The target is a 2'-5' RNA ligase from Spirochaetota.

Target sequence: MEFSISIQPDEDLKKQIDSLRYHYDRKLLRENAPYIKVYGPVESFINLKKISVLVTDYFKQKKRFRIHTDMIGFLDSEKTIFLNITAPLKIREIYEDLKKIINLPEPPFFFPHIEIAKNHSLEELETIYEELKENEIHYNSFCENIAIHFKEGHFWEEYASFVL

Starting binder sequence: MRIKLSKEELEELFQILKKIHNAVNEEFFEFLRYYAKKGEPDSKTVKDAKKLFKEYLEATDEALVEIDERLEEVEEEEKKKKN

The two are predicted to dock like this:
Amino acid sequence: MEFSISIQPDEDLKKQIDSLRYHYDRKLLRENAPYIKVYGPVESFINLKKISVLVTDYFKQKKRFRIHTDMIGFLDSEKTIFLNITAPLKIREIYEDLKKIINLPEPPFFFPHIEIAKNHSLEELETIYEELKENEIHYNSFCENIAIHFKEGHFWEEYASFVL
Amino acid sequence: MRIKLSKEELEELFQILKKIHNAVNEEFFEFLRYYAKKGEPDSKTVKDAKKLFKEYLEATDEALVEIDERLEEVEEEEKKKKN
């Protein structure tokens, strides 16, 4: 069973991301909410209900926090244009804590970002990237919503969500 | 040092550090893209660069969060004085 733990940007940042996706990747807009994956995606045999209890208990002590997104990134190996998270230390602390609590032998990589476009050829992505770099992009968000998703076939479904 | 920065000075410092952090991060991503296109994504050069960039980016990230926390503290103090 494959799962992920994510934080959701506030409505203002979500609207900005949805606008970018509308112009550059409407499939992504339709299929995915603009989550920031803090832990995962990762394969585990651990019961998802057990993971949900551990995660819920962990977040009871956490307060909402700010993030900043003001850099467009592009990685060929991921075939993805994304918003990079500036000052991700709060997210790194959460990742490190969840890594200890869930305690998988092969923990997921830590790479907090928000996908903008990925359903294109590398050549198309390079063109989109050069267009986006010309724009001055500066977004801030409060993060107060946490979600747990699991993969059902090719789709990610929400298992649980809660507010900080 | 006993001198505290004003809210405006903290905001300006945050923006300067953020621009530096983002410029380094952009160069890191361009570096990774160059070596991926070259067919050498796992070379010693890339491995050594990942370590260097990671150390720098983490240090500047810690500084940015510290400033953010100080800004939150200044805002809290201003609320108490008005109440």
């Amino acid at each position: 069973m494959e799962f992920s733990i994510s934080i959701q940007p506030d409505e203002d940042l979500k609207k900005q991301i949805d606008s970018l996706r509308y112009h550059y990747d409407r499939k992504l807009l339709r299929e995915n909410a603009p989550y920031i994956k803090v832990y995962g995606p990762v394969e585990s045999f651990i019961n998802l209900k057990k993971i949900s209890v551990l995660v819920t208990d962990y977040f009871k002590q956490k307060k909402r926090f700010r993030i900043h997104t003001d850099m467009i990134g592009f990685l060929d190996s991921e075939k993805t244009i994304f918003l990079n998270i500036t000052a991700p230390l709060k997210i790194r602390e959460i990742y490190e804590d969840l890594k200890k609590i869930i305690n998988l032998p092969e923990p997921p990589f830590f790479f907090p970002h928000i996908e903008i476009a990925k359903n294109h050829s590398l050549e198309e992505l390079e063109t989109i990237y050069e267009e986006l770099k010309e724009n001055e992009i500066h977004y801030n968000s409060f993060c107060e919503n946490i979600a747990i998703h699991f993969k059902e076939g090719h789709f990610w479904e929400e298992y649980a969500s809660f507010v900080l | 040092m006993r001198i505290k920065l004003s809210k405006e000075e903290l905001e300006e410092l945050f923006q300067i550090l953020k621009k530096i952090h983002n410029a380094v991060n952009e160069e890191f991503f361009e570096f990774l893209r160059y070596y991926a296109k070259k067919g050498e994504p796992d070379s010693k050069t890339v491995k050594d660069a990942k370590k260097l960039f990671k150390e720098y980016l983490e240090a500047t990230d810690e500084a940015l969060v510290e400033i953010d926390e100080r800004l939150e503290e200044v805002e809290e103090e201003e609320k108490k004085k008005k109440n």

All structures and binding outcomes described here came from computer predictions, not from measurements.

## Variant 1: Q15S

Next to its parent, the starting design, the Q15S variant was predicted to bind about equally well. Position 15 lay in the binder's first helix, and neither glutamine nor the shorter serine kept a steady contact with the target, so there was probably little to gain or lose. The parent, which is always the best design so far, stayed the same.

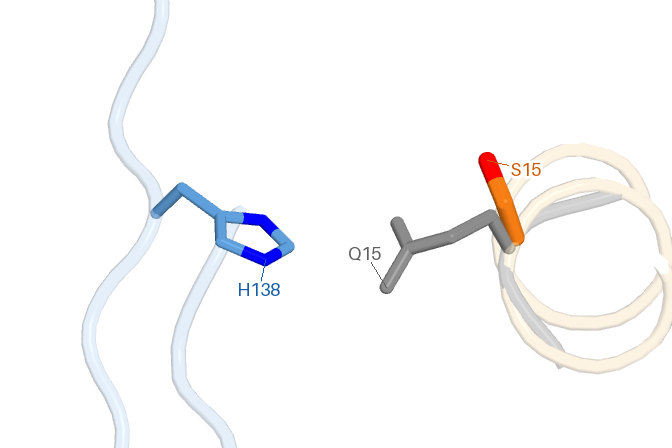
Q15S near target H138, with the old side chain in gray, the new one in orange and target residues in blue. Each close-up shows one of several predicted models, with close polar atoms joined by dashes; only those that persist from model to model count as bonds in the text.

## Variant 2: F14Y

F14Y made the binder less potent in the prediction. In the parent, F14 on the first helix rested against H68, on a strand of the target. Tyrosine adds only a hydroxyl, yet the variant could not be placed on the target with confidence. The extra polar group may have lacked room or a partner. F14 stayed.

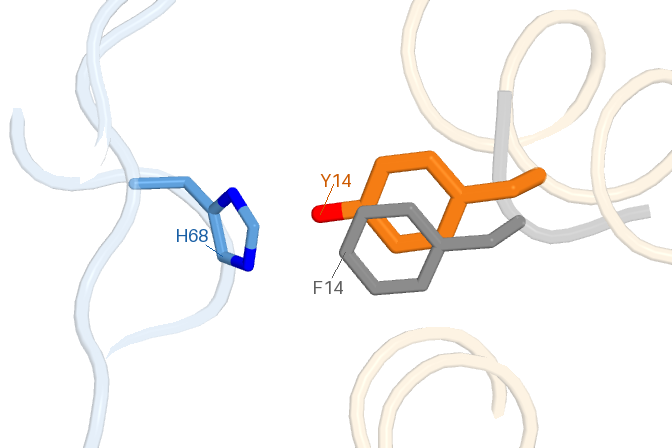
F14Y beside target H68.

## Variant 3: D61Y

D61Y weakened the predicted affinity. D61, in the binder's second helix, had sat against the target's A87 and P88 and hydrogen bonded to the backbone of A87. The tyrosine variant had no reliable bound structure. A bulky ring may have been a poor substitute for a compact carboxylate along this loop, and the replacement was dropped.

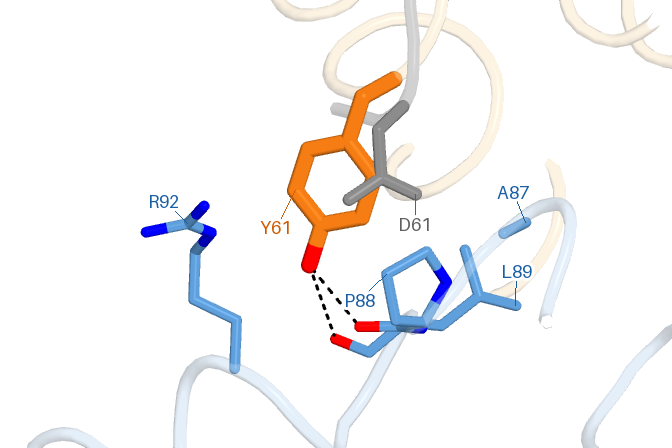
D61Y with target A87, P88, L89 and R92.

## Variant 4: E26Q+K37R

For E26Q+K37R, computed affinity was higher than the parent's. Both positions lay in the first helix. E26 had formed a salt bridge with target K133, whereas the neutral Q26 lay against target M71 and hydrogen bonded to Y129. K37 had paired with target E126, and R37 kept that link while also touching and pairing with D76. Arginine's broad charged tip is well suited to spanning acidic side chains.

Elsewhere, binder R33 gained contact with target L75, binder E30 lost its hydrogen bond to Y129, and binder V65 came away from A87. Neither replacement was tried alone, so the credit could not be divided. Both were carried into the new parent.

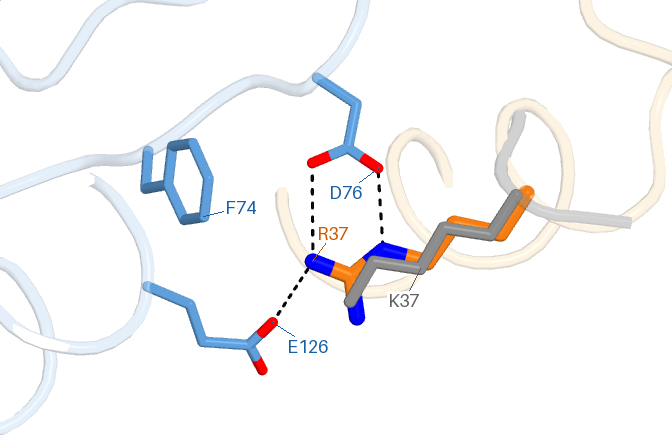
K37R with target F74, D76 and E126.

## Variant 5: L32F

The complex bearing L32F was predicted to be much looser than the parent's. L32, on the first helix, had made a hydrophobic contact with L75 on a target strand. Phenylalanine is hydrophobic too, but larger and more rigid, and no convincing complex emerged. Its shape was the likely problem, and L32 was retained.

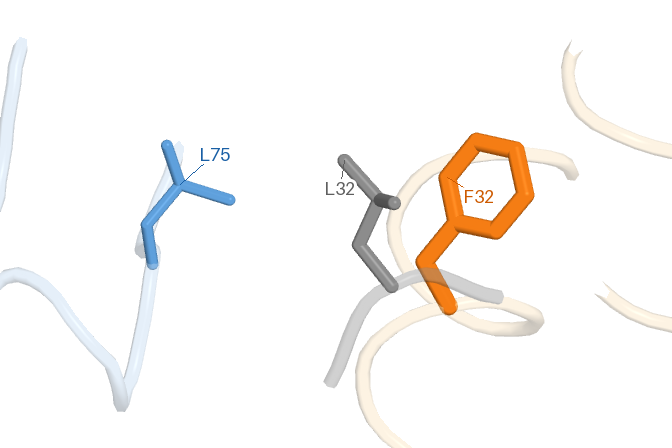
L32F beside target L75.

## Variant 6: R33D

Compared with the parent, the R33D variant was expected to bind far worse. R33 had reached from the first helix to lie along the target's F74, L75 and D76, donating a hydrogen bond to the F74 backbone. Aspartate is short and would bring a negative charge toward target D76 and E126, which may be why the variant found no dependable binding position. It was set aside.

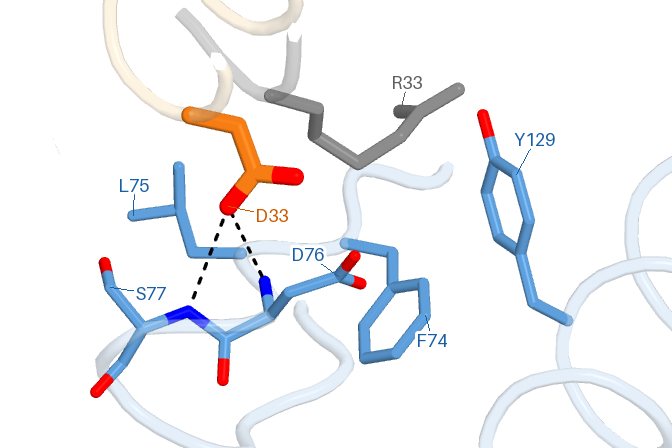
R33D with target F74, L75, D76, S77 and Y129.

## Variant 7: R33K

R33K left the binder far less potent in the model. Lysine preserved the positive charge, but the way this variant sat on the target was also uncertain. Charge alone apparently could not stand in for arginine's fit against target F74, L75 and D76. The parent kept R33.

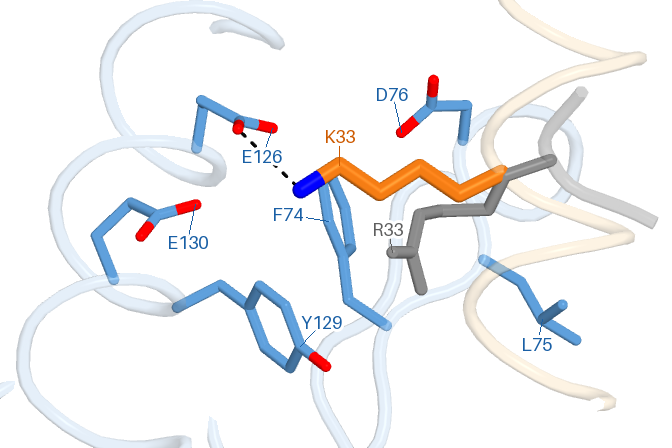
R33K with target F74, L75, D76, E126, Y129 and E130.

## Variant 8: R33W+E72D

R33W+E72D sharply reduced the predicted affinity. One replacement put a large ring where R33 had met the target strand. The other shortened E72, in the second helix, which had formed a salt bridge with target R66. Crowding, lost reach or both could have been responsible, but there was no trustworthy complex to inspect. Neither was kept.

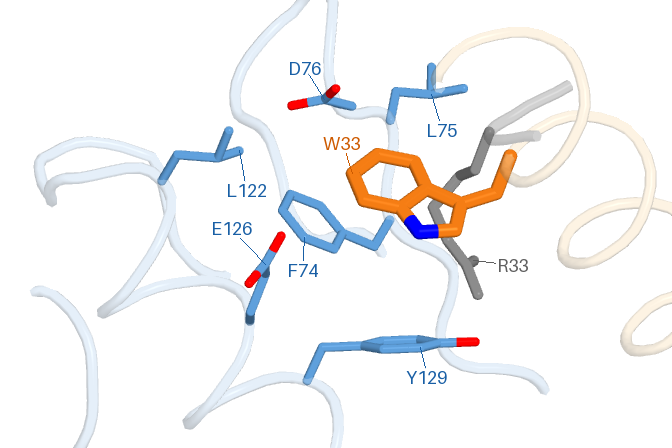
R33W with target F74, L75, D76, L122, E126 and Y129.

## Variant 9: R33L

With R33L, modelled affinity was similar to the parent's. The binder shifted on the target, and L33, unable to make arginine's backbone hydrogen bond, nestled against target F74, E126 and Y129. Binder E30 gained contact with Y129 and a salt bridge to K133. Binder F14 moved from target H68 to L89, while binder F29 and L32 both left L75.

Position 33 therefore needed neither a charge nor that hydrogen bond, perhaps because a different arrangement made up for them. The contacts did not reveal why lysine had failed to do likewise. The parent was unchanged.

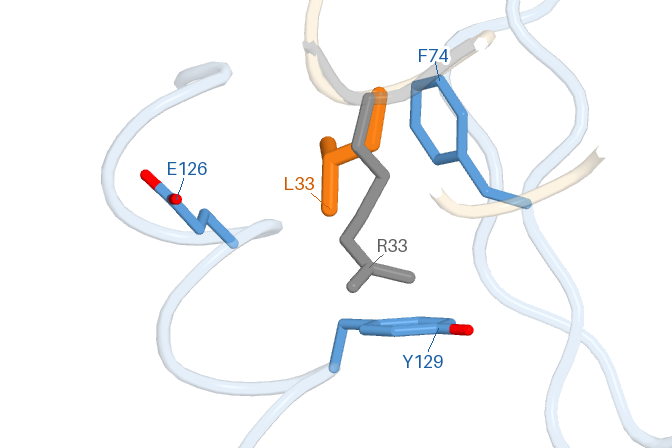
R33L with target F74, E126 and Y129, with the old binder superimposed on the new pose.

## Variant 10: D68S

The binder carrying D68S was predicted to form a looser complex than the parent. D68, in the second helix, had touched target R66 and hydrogen bonded to target H68. Serine, shorter and uncharged, held no lasting contact, which suggested that this basic patch preferred a carboxylate. Binder R33 gained a salt bridge to target D76, while binder N22 lost a hydrogen bond to target D70. D68 stayed.

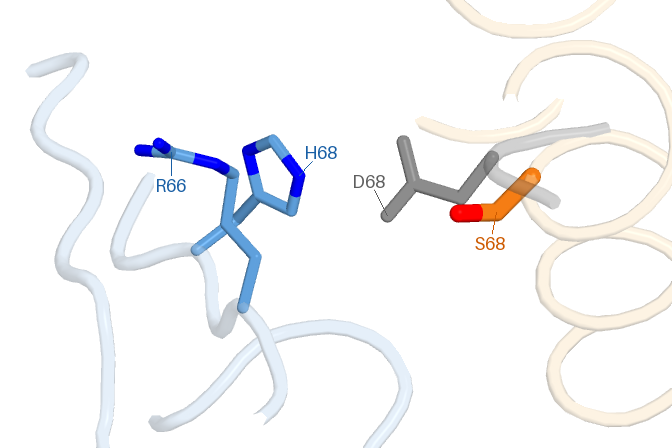
D68S with target R66 and H68.

## Variant 11: F14I+E69D

Next to the parent, F14I+E69D was predicted to bind far worse. It removed the aromatic ring that had rested on target H68 and shortened E69, a second-helix residue paired with target K90. The resulting complex was too uncertain to read. Either shorter side chain might have fallen short of its partner, and both replacements were discarded.

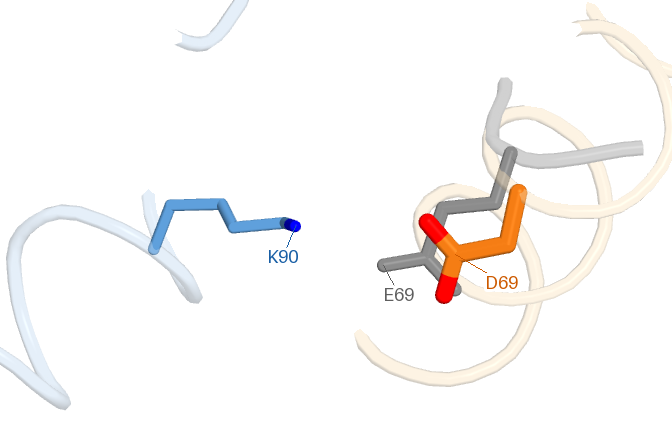
E69D beside target K90.

## Variant 12: N25I

N25I rendered the binder much less potent by prediction. N25, in the first helix, had leaned on M71 in a target loop. Isoleucine might seem a natural neighbor for methionine, but the variant had no well-defined placement. Its branched, nonpolar side chain may have fitted poorly where a small amide had sat. N25 was retained.

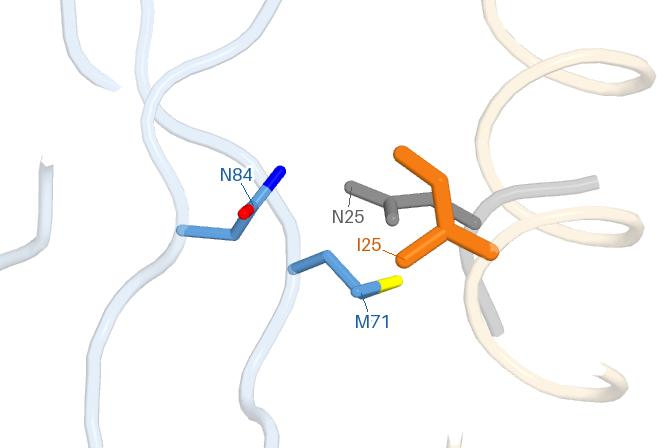
N25I with target M71 and N84.

## Variant 13: R33I+E72I

R33I+E72I left the computed affinity about where it was. I33 only grazed target F74, giving up arginine's more extensive hold. I72 traded the salt bridge with target R66 for packing against R66 and F142. Meanwhile, binder E30 paired with target K133 and binder D68 with R66. Binder F29 and L32 lost touch with L75, and binder N22 lost its hydrogen bond to D70.

Gains and losses may have cancelled, though the effect of each replacement remained unknown. The parent stood.

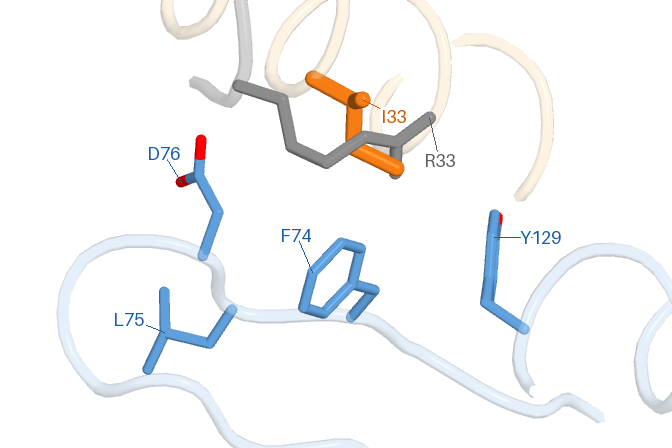
R33I with target F74, L75, D76 and Y129.

## Variant 14: D61E

For D61E, predicted affinity was higher than the parent's. D61 had been lying against target A87, P88 and L89. Glutamate preserved that packing and added a hydrogen bond to the L89 backbone and a salt bridge with target R92, although binder N22 lost its hydrogen bond to D70. Unlike the earlier tyrosine, it kept the negative charge, and its extra methylene probably supplied the reach. This variant became the parent.

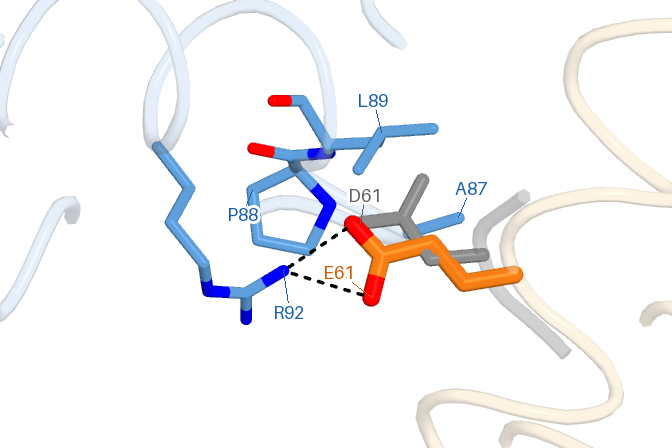
D61E with target A87, P88, L89 and R92.

## Variant 15: L64I

The complex bearing L64I was predicted to be much tighter than the parent's. Leucine and isoleucine at this second-helix position both rested on target A87, and the only new contact was binder E69 packing against target K90. That hardly explained so large a gain. Isoleucine branches closer to the backbone and may have seated the helix more snugly. The replacement was kept.

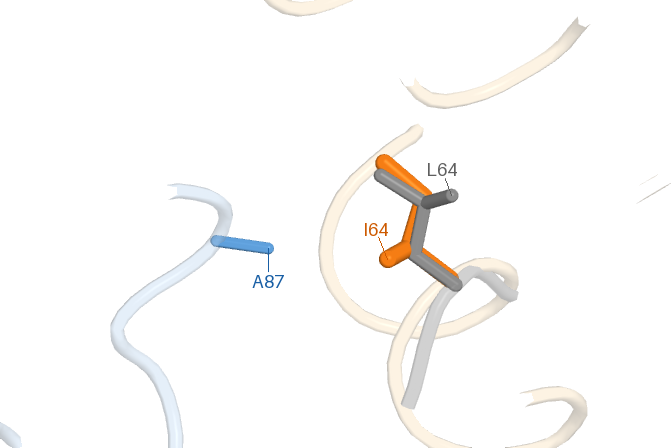
L64I beside target A87.

## What the target wants

The best design was E26Q+K37R+D61E+L64I. It had a confidently modelled interface and was predicted to bind far better than the starting design.

Final binder sequence: MRIKLSKEELEELFQILKKIHNAVNQEFFEFLRYYARKGEPDSKTVKDAKKLFKEYLEATEEAIVEIDERLEEVEEEEKKKKN

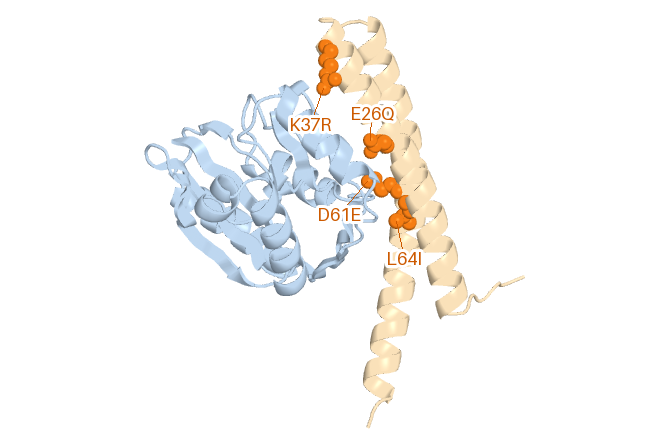
The whole final complex, with the target in pale blue, the binder in pale orange and the side chains that differ from the start as orange spheres.

On the binder's first helix, the predictions favored F14 against target H68, N25 against M71 and L32 against L75. Binder F29, never replaced, covered the target's M71, G73, L75, F82 and N84. Q26 and R37 were favored as a pair, with the arginine bridging target D76 and E126. At position 33, arginine held the F74 backbone, while leucine, or isoleucine alongside E72I, was tolerated without gain.

On the second helix, they favored isoleucine at 64 against target A87, and acids able to reach the target's basic residues: E61 to R92 and D68 to R66 and H68. Binder E69, E75 and E76 continued the pattern with target K90, R66 and R64, though none was tested alone.

The predictions argued against tyrosine at 14 or 61, isoleucine at 25, phenylalanine at 32, aspartate or lysine at 33, and serine at 68, as well as the pairs R33W+E72D and F14I+E69D. Even conservative replacements moved the outcome a long way in either direction, suggesting that this surface wants the right length and shape as much as the right charge.